# Stepwise mutation of a minibinder against a VOC domain-containing protein

The target was a VOC domain-containing protein, or possibly one domain of it: MSLQYVIGIDHAVVMVGDLDAAAANWQRLGFTLSPRGTHSPALGSGNYTIMFGQDYIELLGILAPTEHNAPSRAFLAERGDGIERIAFTTTDAAKGADELRDLGLDAVGPIDFGRPVPLPGGGEGEARFSVFQWPLQEAPAGLRIFACQHHTRDTVWIPELQRHANGATGLVRVIVTAPRPESDARHLLRLIDGEQFSEPDGSVVVPSGSDRAEFAFVARDVLAQHYPGVALDGVPERGGAGLIIAVNDLAASEQAIGAAGVKIGDRLVVPPRAANGVLLVFVAR

The starting design was a minibinder of 66 residues: SGPERIFFDVDELYDFLEEHGFDPDTNMKTLDDPEFKEVLRMFLEKNGKSPENVGFLIAFVRFFLQ

Predicted starting complex, target first:
Amino acid sequence: MSLQYVIGIDHAVVMVGDLDAAAANWQRLGFTLSPRGTHSPALGSGNYTIMFGQDYIELLGILAPTEHNAPSRAFLAERGDGIERIAFTTTDAAKGADELRDLGLDAVGPIDFGRPVPLPGGGEGEARFSVFQWPLQEAPAGLRIFACQHHTRDTVWIPELQRHANGATGLVRVIVTAPRPESDARHLLRLIDGEQFSEPDGSVVVPSGSDRAEFAFVARDVLAQHYPGVALDGVPERGGAGLIIAVNDLAASEQAIGAAGVKIGDRLVVPPRAANGVLLVFVAR
Amino acid sequence: SGPERIFFDVDELYDFLEEHGFDPDTNMKTLDDPEFKEVLRMFLEKNGKSPENVGFLIAFVRFFLQ
Repeated sequence: MSLQYVIGIDHAVVMVGDLDAAAANWQRLGFTLSPRGTHSPALGSGNYTIMFGQDYIELLGILAPTEHNAPSRAFLAERGDGIERIAFTTTDAAKGADELRDLGLDAVGPIDFGRPVPLPGGGEGEARFSVFQWPLQEAPAGLRIFACQHHTRDTVWIPELQRHANGATGLVRVIVTAPRPESDARHLLRLIDGEQFSEPDGSVVVPSGSDRAEFAFVARDVLAQHYPGVALDGVPERGGAGLIIAVNDLAASEQAIGAAGVKIGDRLVVPPRAANGVLLVFVAR
Repeated sequence: SGPERIFFDVDELYDFLEEHGFDPDTNMKTLDDPEFKEVLRMFLEKNGKSPENVGFLIAFVRFFLQ
């Protein structure tokens, strides 16, 4: 049985300790970033989005240390910058939550909320969301998941924010390190009523949905074998490790990314140190 | 469904919690505190939401606002 309201990966959240420094890092890699979203002064946090046609990357982080973001700072001190959670897209958060309940999962939601969003030409729009969540303990390989319904796509998927100097067009794969990849992939399968298949390279792949990025669970030492000579400092033994990103012209991407990238076969690879703990892999599609 | 959906502002939730003495730096184990639940219920009512949904809001705070 397949879920109707867990449609596929909507975005990946990269938690970062220094948001403006992270933005500079990702701009140097040729990504176009949204204007900076600024949360309340009491939170001391903000975000940037990096938009593609169907999905996106969110840089979420600290603008200034405050008493209120001490737990986030402690988390970052322990883990470092990196992929903290993945959102699925849904067309109806209420029905999605009920669908999980029908599977016997104690789903949370829907929760309806919004934020102001700065627009590229100035001024502000509003982004409105409805989310549902799996039970808190349901985090395959420590990777938190939730589902997000967008009510105001025009203030998020702004066309000029989807054009990147590095030619990036979308997410292909979320790489998740796990000491027992089959076990954590099965955990995800139960949560999304999905399927898995093993690749000869030791990855266990779980499609997130039709025409959407997929999860690839892999042991950290096996991942290192896939990328010989690439320093993997920042990649955990267990957790979100990397993103495989589609580009329309790999040679153009190589030129835009410059010395930060290294070619390994038909892949352009940026080590996690240059991308806030995220192994970035660019492939022609 | 039901009535028109009302979307609360996440920053307003956080400011409301702080105004009522709930600092995000505190141990989130206080999420089971009846006084904290009452503050969240007040926030839901302020935003036109059913106070019976306080459990969802607690889980939201634990997931997104820690």

The target site included strands carrying I111 to P116 and E126 to V131, where hydrophobic residues such as I111, F113 and V131 mixed with charged ones such as D112 and R128. Target loops added S40 to L43 and T66 to H68, among others.

All structures and outcomes here were computed, and none was measured in an experiment. Each step mutated the baseline, meaning the best design so far, and was ranked against it. The first baseline was the starting design, which could not be placed reliably on the target.

## Step 1: A59->F

Replacing alanine with phenylalanine in the binder's fourth helix reduced predicted binding. The mutation added a large aromatic ring, but neither version had a dependable pose, so no contact could explain the result. The starting design remained the baseline.

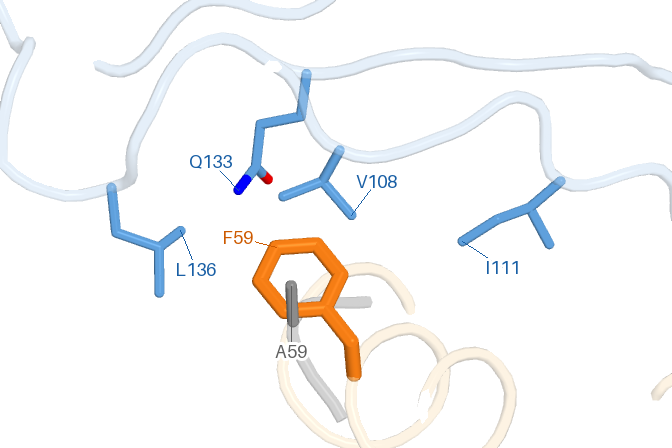
Binder A59->F, with the old side chain in gray, the new one in orange, and target V108, I111, Q133 and L136 in blue. These views use one predicted model apiece and draw its polar contacts as dashes; a bond that most other predictions lack is treated as absent in the text.

## Step 2: Y14->L

With leucine in place of tyrosine in the binder's first helix, the design ranked lower. Leucine kept hydrophobic character while giving up the ring and hydroxyl. The binder's placement was still uncertain, leaving the cause unknown, and Y14 was retained.

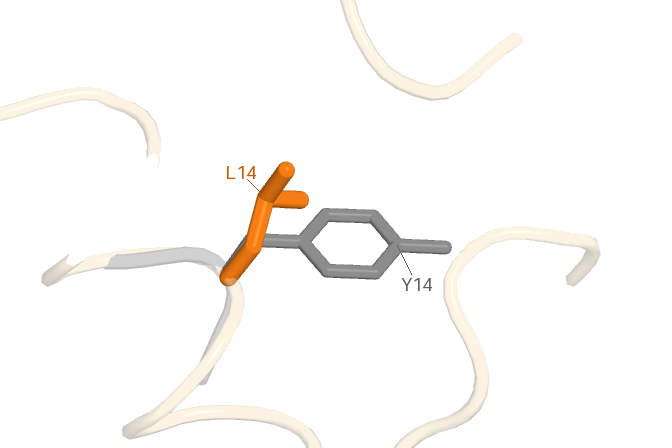
Binder Y14->L, with the old binder laid onto the new pose and no target residue near enough to draw.

## Step 3: F63->N

Predicted affinity fell when this phenylalanine in the binder's fourth helix became asparagine. Asparagine is polar and generally a poor helix former, either of which might have mattered, but there was no trustworthy interface to inspect. The mutation was dropped.

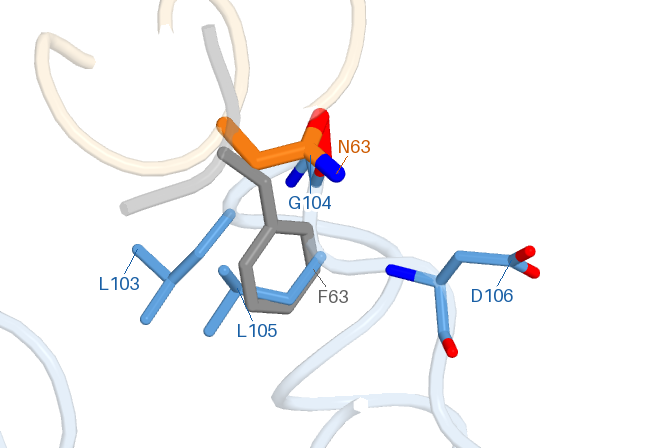
Binder F63->N near target L103, G104, L105 and D106, with the old binder laid onto the new pose.

## Step 4: D23->G

Changing aspartate to glycine in a binder loop greatly improved predicted binding. The binder now took a well-defined position, with the backbone of its G23 hydrogen bonded to target H68.

Glycine allows backbone angles that other residues find costly, so it may have let the loop turn toward the histidine. Removing a negative charge could also have helped. The G23 design became the baseline.

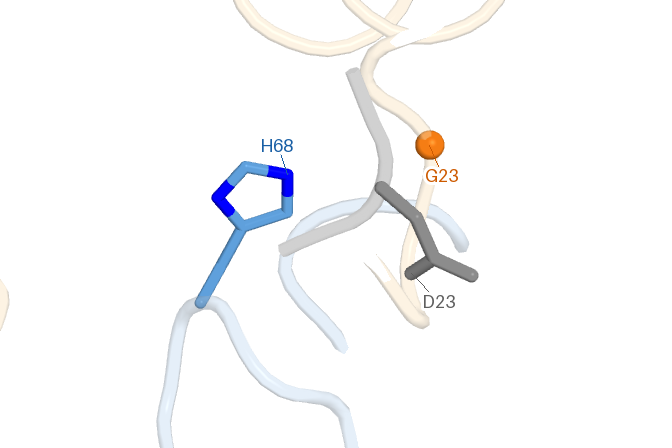
Binder D23->G and target H68, with the old binder laid onto the new pose.

## Step 5: F60->Y

The modelled interface deteriorated when tyrosine replaced this phenylalanine in the binder's fourth helix. Binder F60 had rested against target I111, F113 and V131, a hydrophobic patch on the strands. Y60 lay against target D112 and F113 instead, and the pose shifted.

Binder Y14 gained a hydrogen bond to target H68, while binder N27 and F63 met target E67 and I111, respectively. However, binder F7 left target F129, and binder F8 lost both its packing against target I111 and its backbone hydrogen bond with target D112. The added hydroxyl may have been too bulky or polar for the patch. The baseline kept F60.

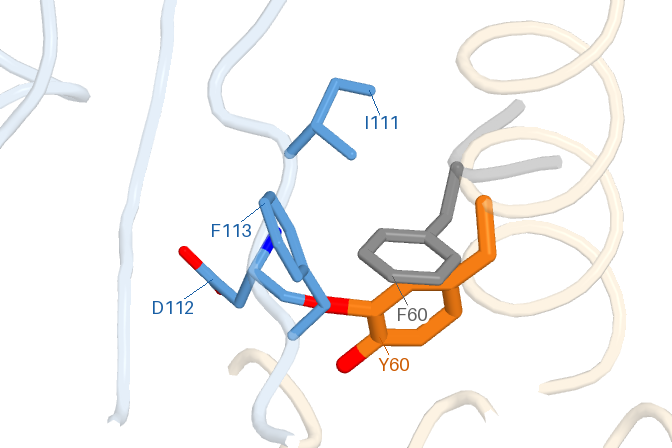
Binder F60->Y beside target I111, D112 and F113, with the old binder laid onto the new pose.

## Step 6: F60->L

Leucine at the same binder position raised predicted affinity sharply. L60 kept the contacts with target I111 and F113, gave up target V131, and the pose shifted. Binder D11 gained a hydrogen bond to target S40 and contact with target P116, and binder Y14 also settled against S40.

Binder F8 lost its contacts with target I111 and D112, as it had with tyrosine, so those losses alone could not explain the previous result. A smaller, nonpolar side chain plausibly let the binder sit so that its first helix engaged the target better. L60 joined G23 in the baseline.

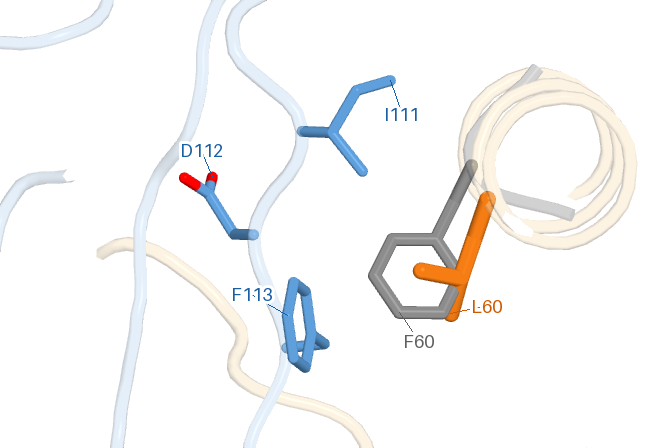
Binder F60->L beside target I111, D112 and F113, with the old binder laid onto the new pose.

## Step 7: I6->P/D9->S/F63->Q

Two mutations in the binder's opening loop and one in its fourth helix together reduced predicted binding severely, leaving no reliable pose. Binder I6 had only grazed target D112, and binder D9 had lightly touched target G114 to P116. Binder F63, by contrast, had nestled against target I111, F113, V131 and Q133.

Putting polar glutamine on that largely hydrophobic surface was a likely cause, although proline could also have distorted the loop. The effects could not be separated, and none of the mutations was kept.

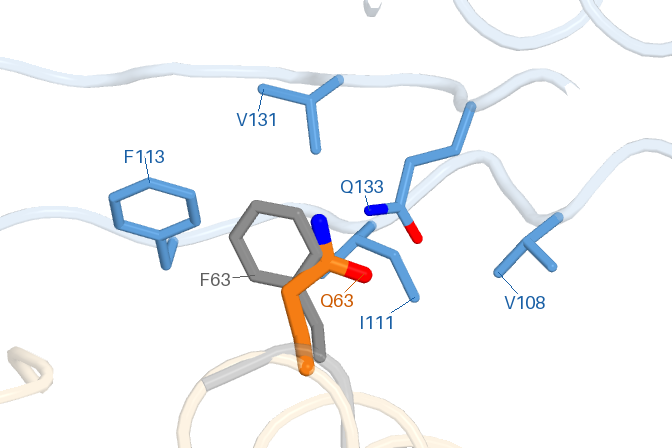
Binder F63->Q near target V108, I111, F113, V131 and Q133, with the variant laid onto the earlier pose.

## Step 8: E18->I

Predicted binding was essentially unchanged by isoleucine at this position in the binder's first helix. E18 had brushed target P41, whereas I18 packed against target A42. Meanwhile, binder P24 lost its own contact with A42, and binder D11 lost its hydrogen bond to target S40. The new hydrophobic contact may simply have offset those losses. The baseline stayed as it was.

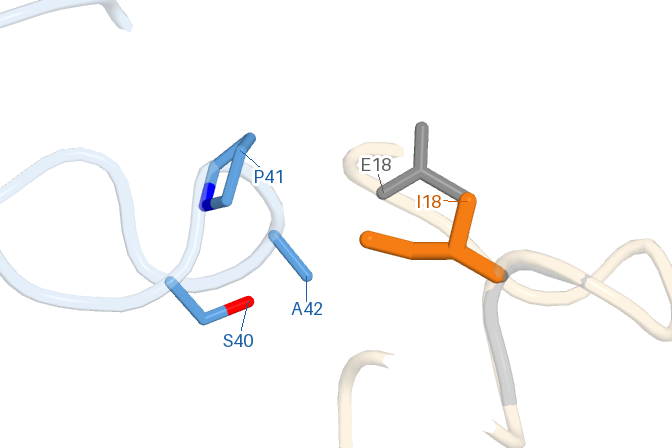
Binder E18->I beside target S40, P41 and A42.

## Step 9: F7->Y/V61->F/F64->A

This variant, altered in the binder's opening loop and fourth helix, ranked far lower and had no dependable placement. Binder F7 had contacted target D112, F113, R128, F129 and H151. Binder V61 had just reached target H68, and binder F64 had leaned on target L43 and F113.

Alanine at position 64 probably removed useful hydrophobic packing, but crowding at 61 or the new hydroxyl at 7 could also have contributed. The set was discarded.

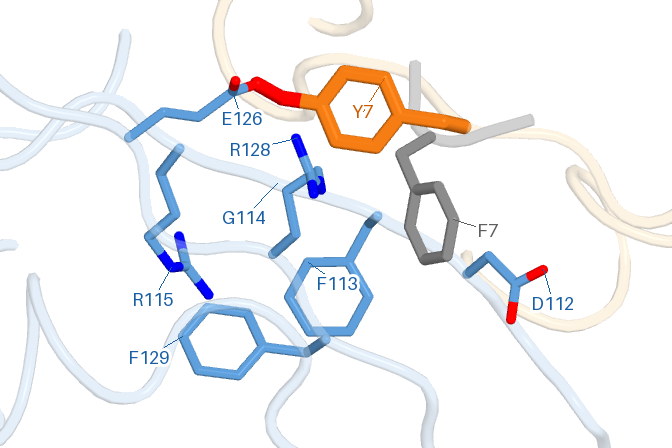
Binder F7->Y among target D112 to R115, E126, R128 and F129.

## Step 10: R5->V/D15->P/L65->F

Predicted affinity fell steeply with these mutations in the binder's opening loop, first helix and fourth helix. Binder R5 had packed against target P110 and formed a salt bridge with target D112. V5 touched D112 but had no charge to pair with it. Binder position 15 skimmed target S40 before and after.

Binder F65 kept the leucine's contact with target H68 and added target E67. Binder V10 gained contact with target R115, while binder T26 lost target H68. The missing salt bridge may have been costly, as may the proline, which lacks the backbone NH used in helical hydrogen bonds. Neither effect was isolated, and the baseline stood.

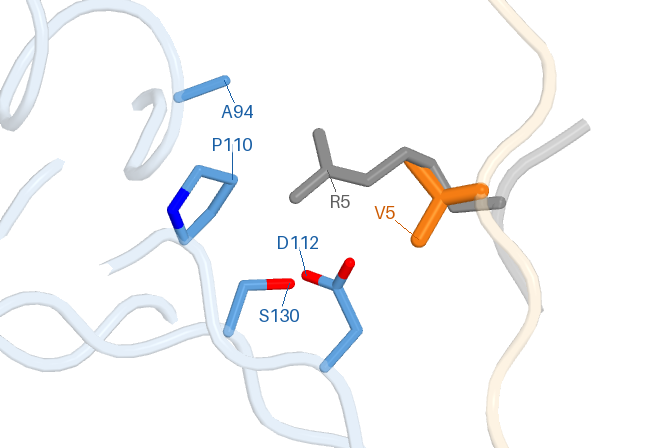
Binder R5->V near target A94, P110, D112 and S130.

## Step 11: F7->M/F8->V/F56->Q

The modelled interface improved when two phenylalanines in the binder's opening loop and one in its fourth helix were replaced. Binder M7 held on to target D112, F113 and R128 but no longer reached F129 or H151. Binder V8 kept the backbone hydrogen bond that F8 had made with target G114, an interaction that needs no aromatic ring. Binder Q56 lightly touched target D112, whereas F56 had made no consistent contact.

Binder D9 also came close to target E126, a normally unfavorable pairing of negative charges. The contacts therefore did not explain the gain, and no single mutation could be credited. All three entered the baseline.

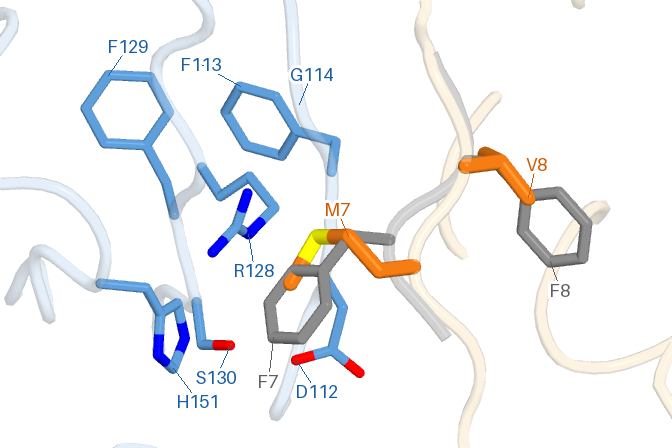
Binder F7->M/F8->V among target D112 to G114, R128 to S130 and H151.

## Step 12: T26->I

Isoleucine in place of this binder loop threonine left predicted affinity about level. Both side chains lay against target H68, suggesting that the threonine hydroxyl added little. The baseline retained T26.

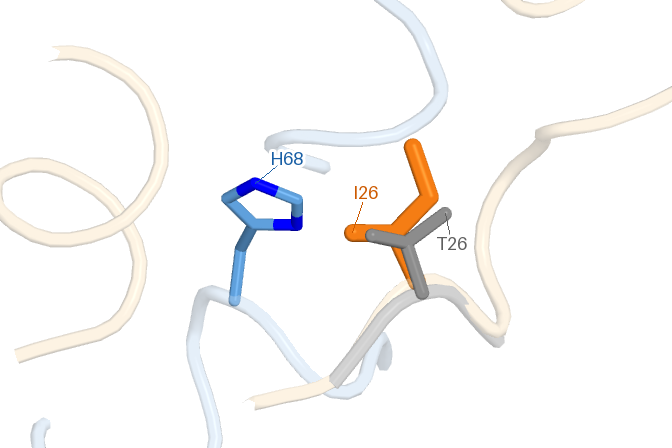
Binder T26->I beside target H68.

## Step 13: T26->V

With valine at that binder position, the design again ranked about the same, and the contact with target H68 persisted. Threonine, isoleucine and valine all branch at the beta carbon, and that shared shape may have been enough. T26 stayed.

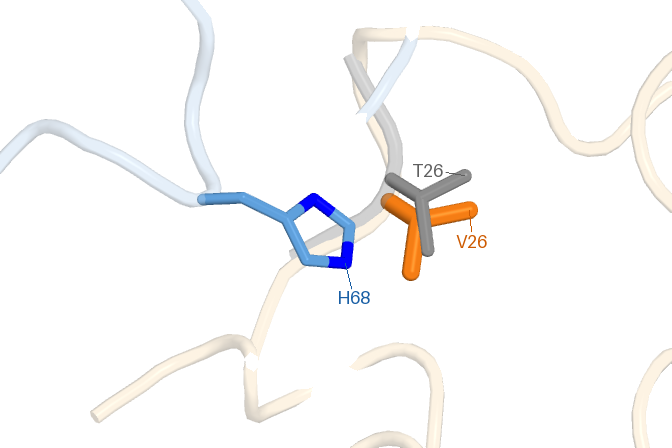
Binder T26->V beside target H68.

## Step 14: V10->A/D11->M/F63->D

These mutations in the binder's first and fourth helices greatly reduced predicted binding, and the pose became uncertain. Binder V10 had packed against target F113 and shared a backbone hydrogen bond with target G114. Binder D11 had hydrogen bonded to target S40 and contacted target P116, while binder F63 had covered the hydrophobic patch.

Alanine offers less packing, methionine is a poor hydrogen bond partner, and aspartate is costly to bury, so any of them could have contributed. Every variant lacking F63 ranked lower, consistent with a need for its ring. The mutations were rejected.

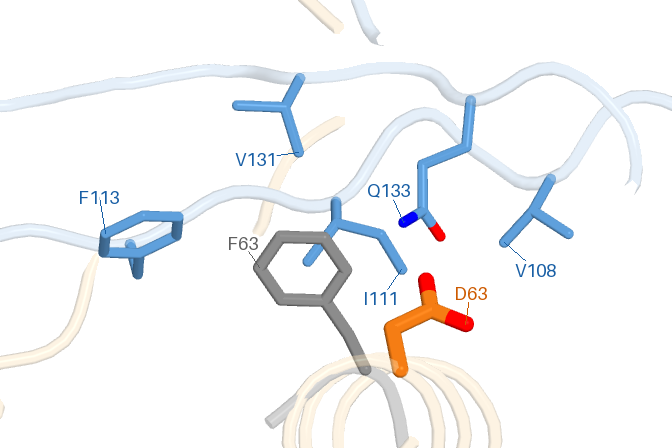
Binder F63->D near target V108, I111, F113, V131 and Q133, with the variant laid onto the earlier pose.

## The final design: F7->M/F8->V/D23->G/F56->Q/F60->L

The best design was the baseline from step 11, which ranked far above the start and had a confidently predicted interface.

Its sequence was: SGPERIMVDVDELYDFLEEHGFGPDTNMKTLDDPEFKEVLRMFLEKNGKSPENVGQLIALVRFFLQ

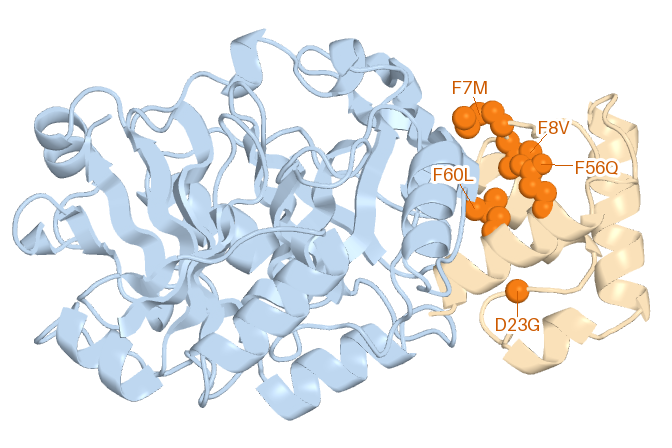
The final complex, with the target in pale blue, the binder in pale orange, and side chains that differ from the start as orange spheres.

## What the predictions favored

The predictions favored hydrophobic cover for target F113 and its neighbors, supplied by binder M7, V10, L60, F63 and F64. At binder position 60, leucine outranked phenylalanine, which outranked tyrosine. Phenylalanine appeared to suit 63 and 64, though that evidence came mostly from combined mutations.

Polar contacts surrounded this core. The backbones of binder V8 and V10 bonded with target G114, binder R5 paired with target D112, and binder D11 bonded to target S40. Binder Y14, T26 and L65 gathered around target H68, and the backbone of binder P24 bonded with target E67. Glycine was strongly favored over aspartate at binder position 23, perhaps for loop shape, since its own hydrogen bond was not among the final contacts. Binder positions 18 and 26 tolerated the hydrophobic replacements tried, without gain.

The predictions argued against polar groups at binder positions 60 and 63. More tentatively, they disfavored shrinking binder F64, removing the charge of binder R5, or placing proline in the first helix.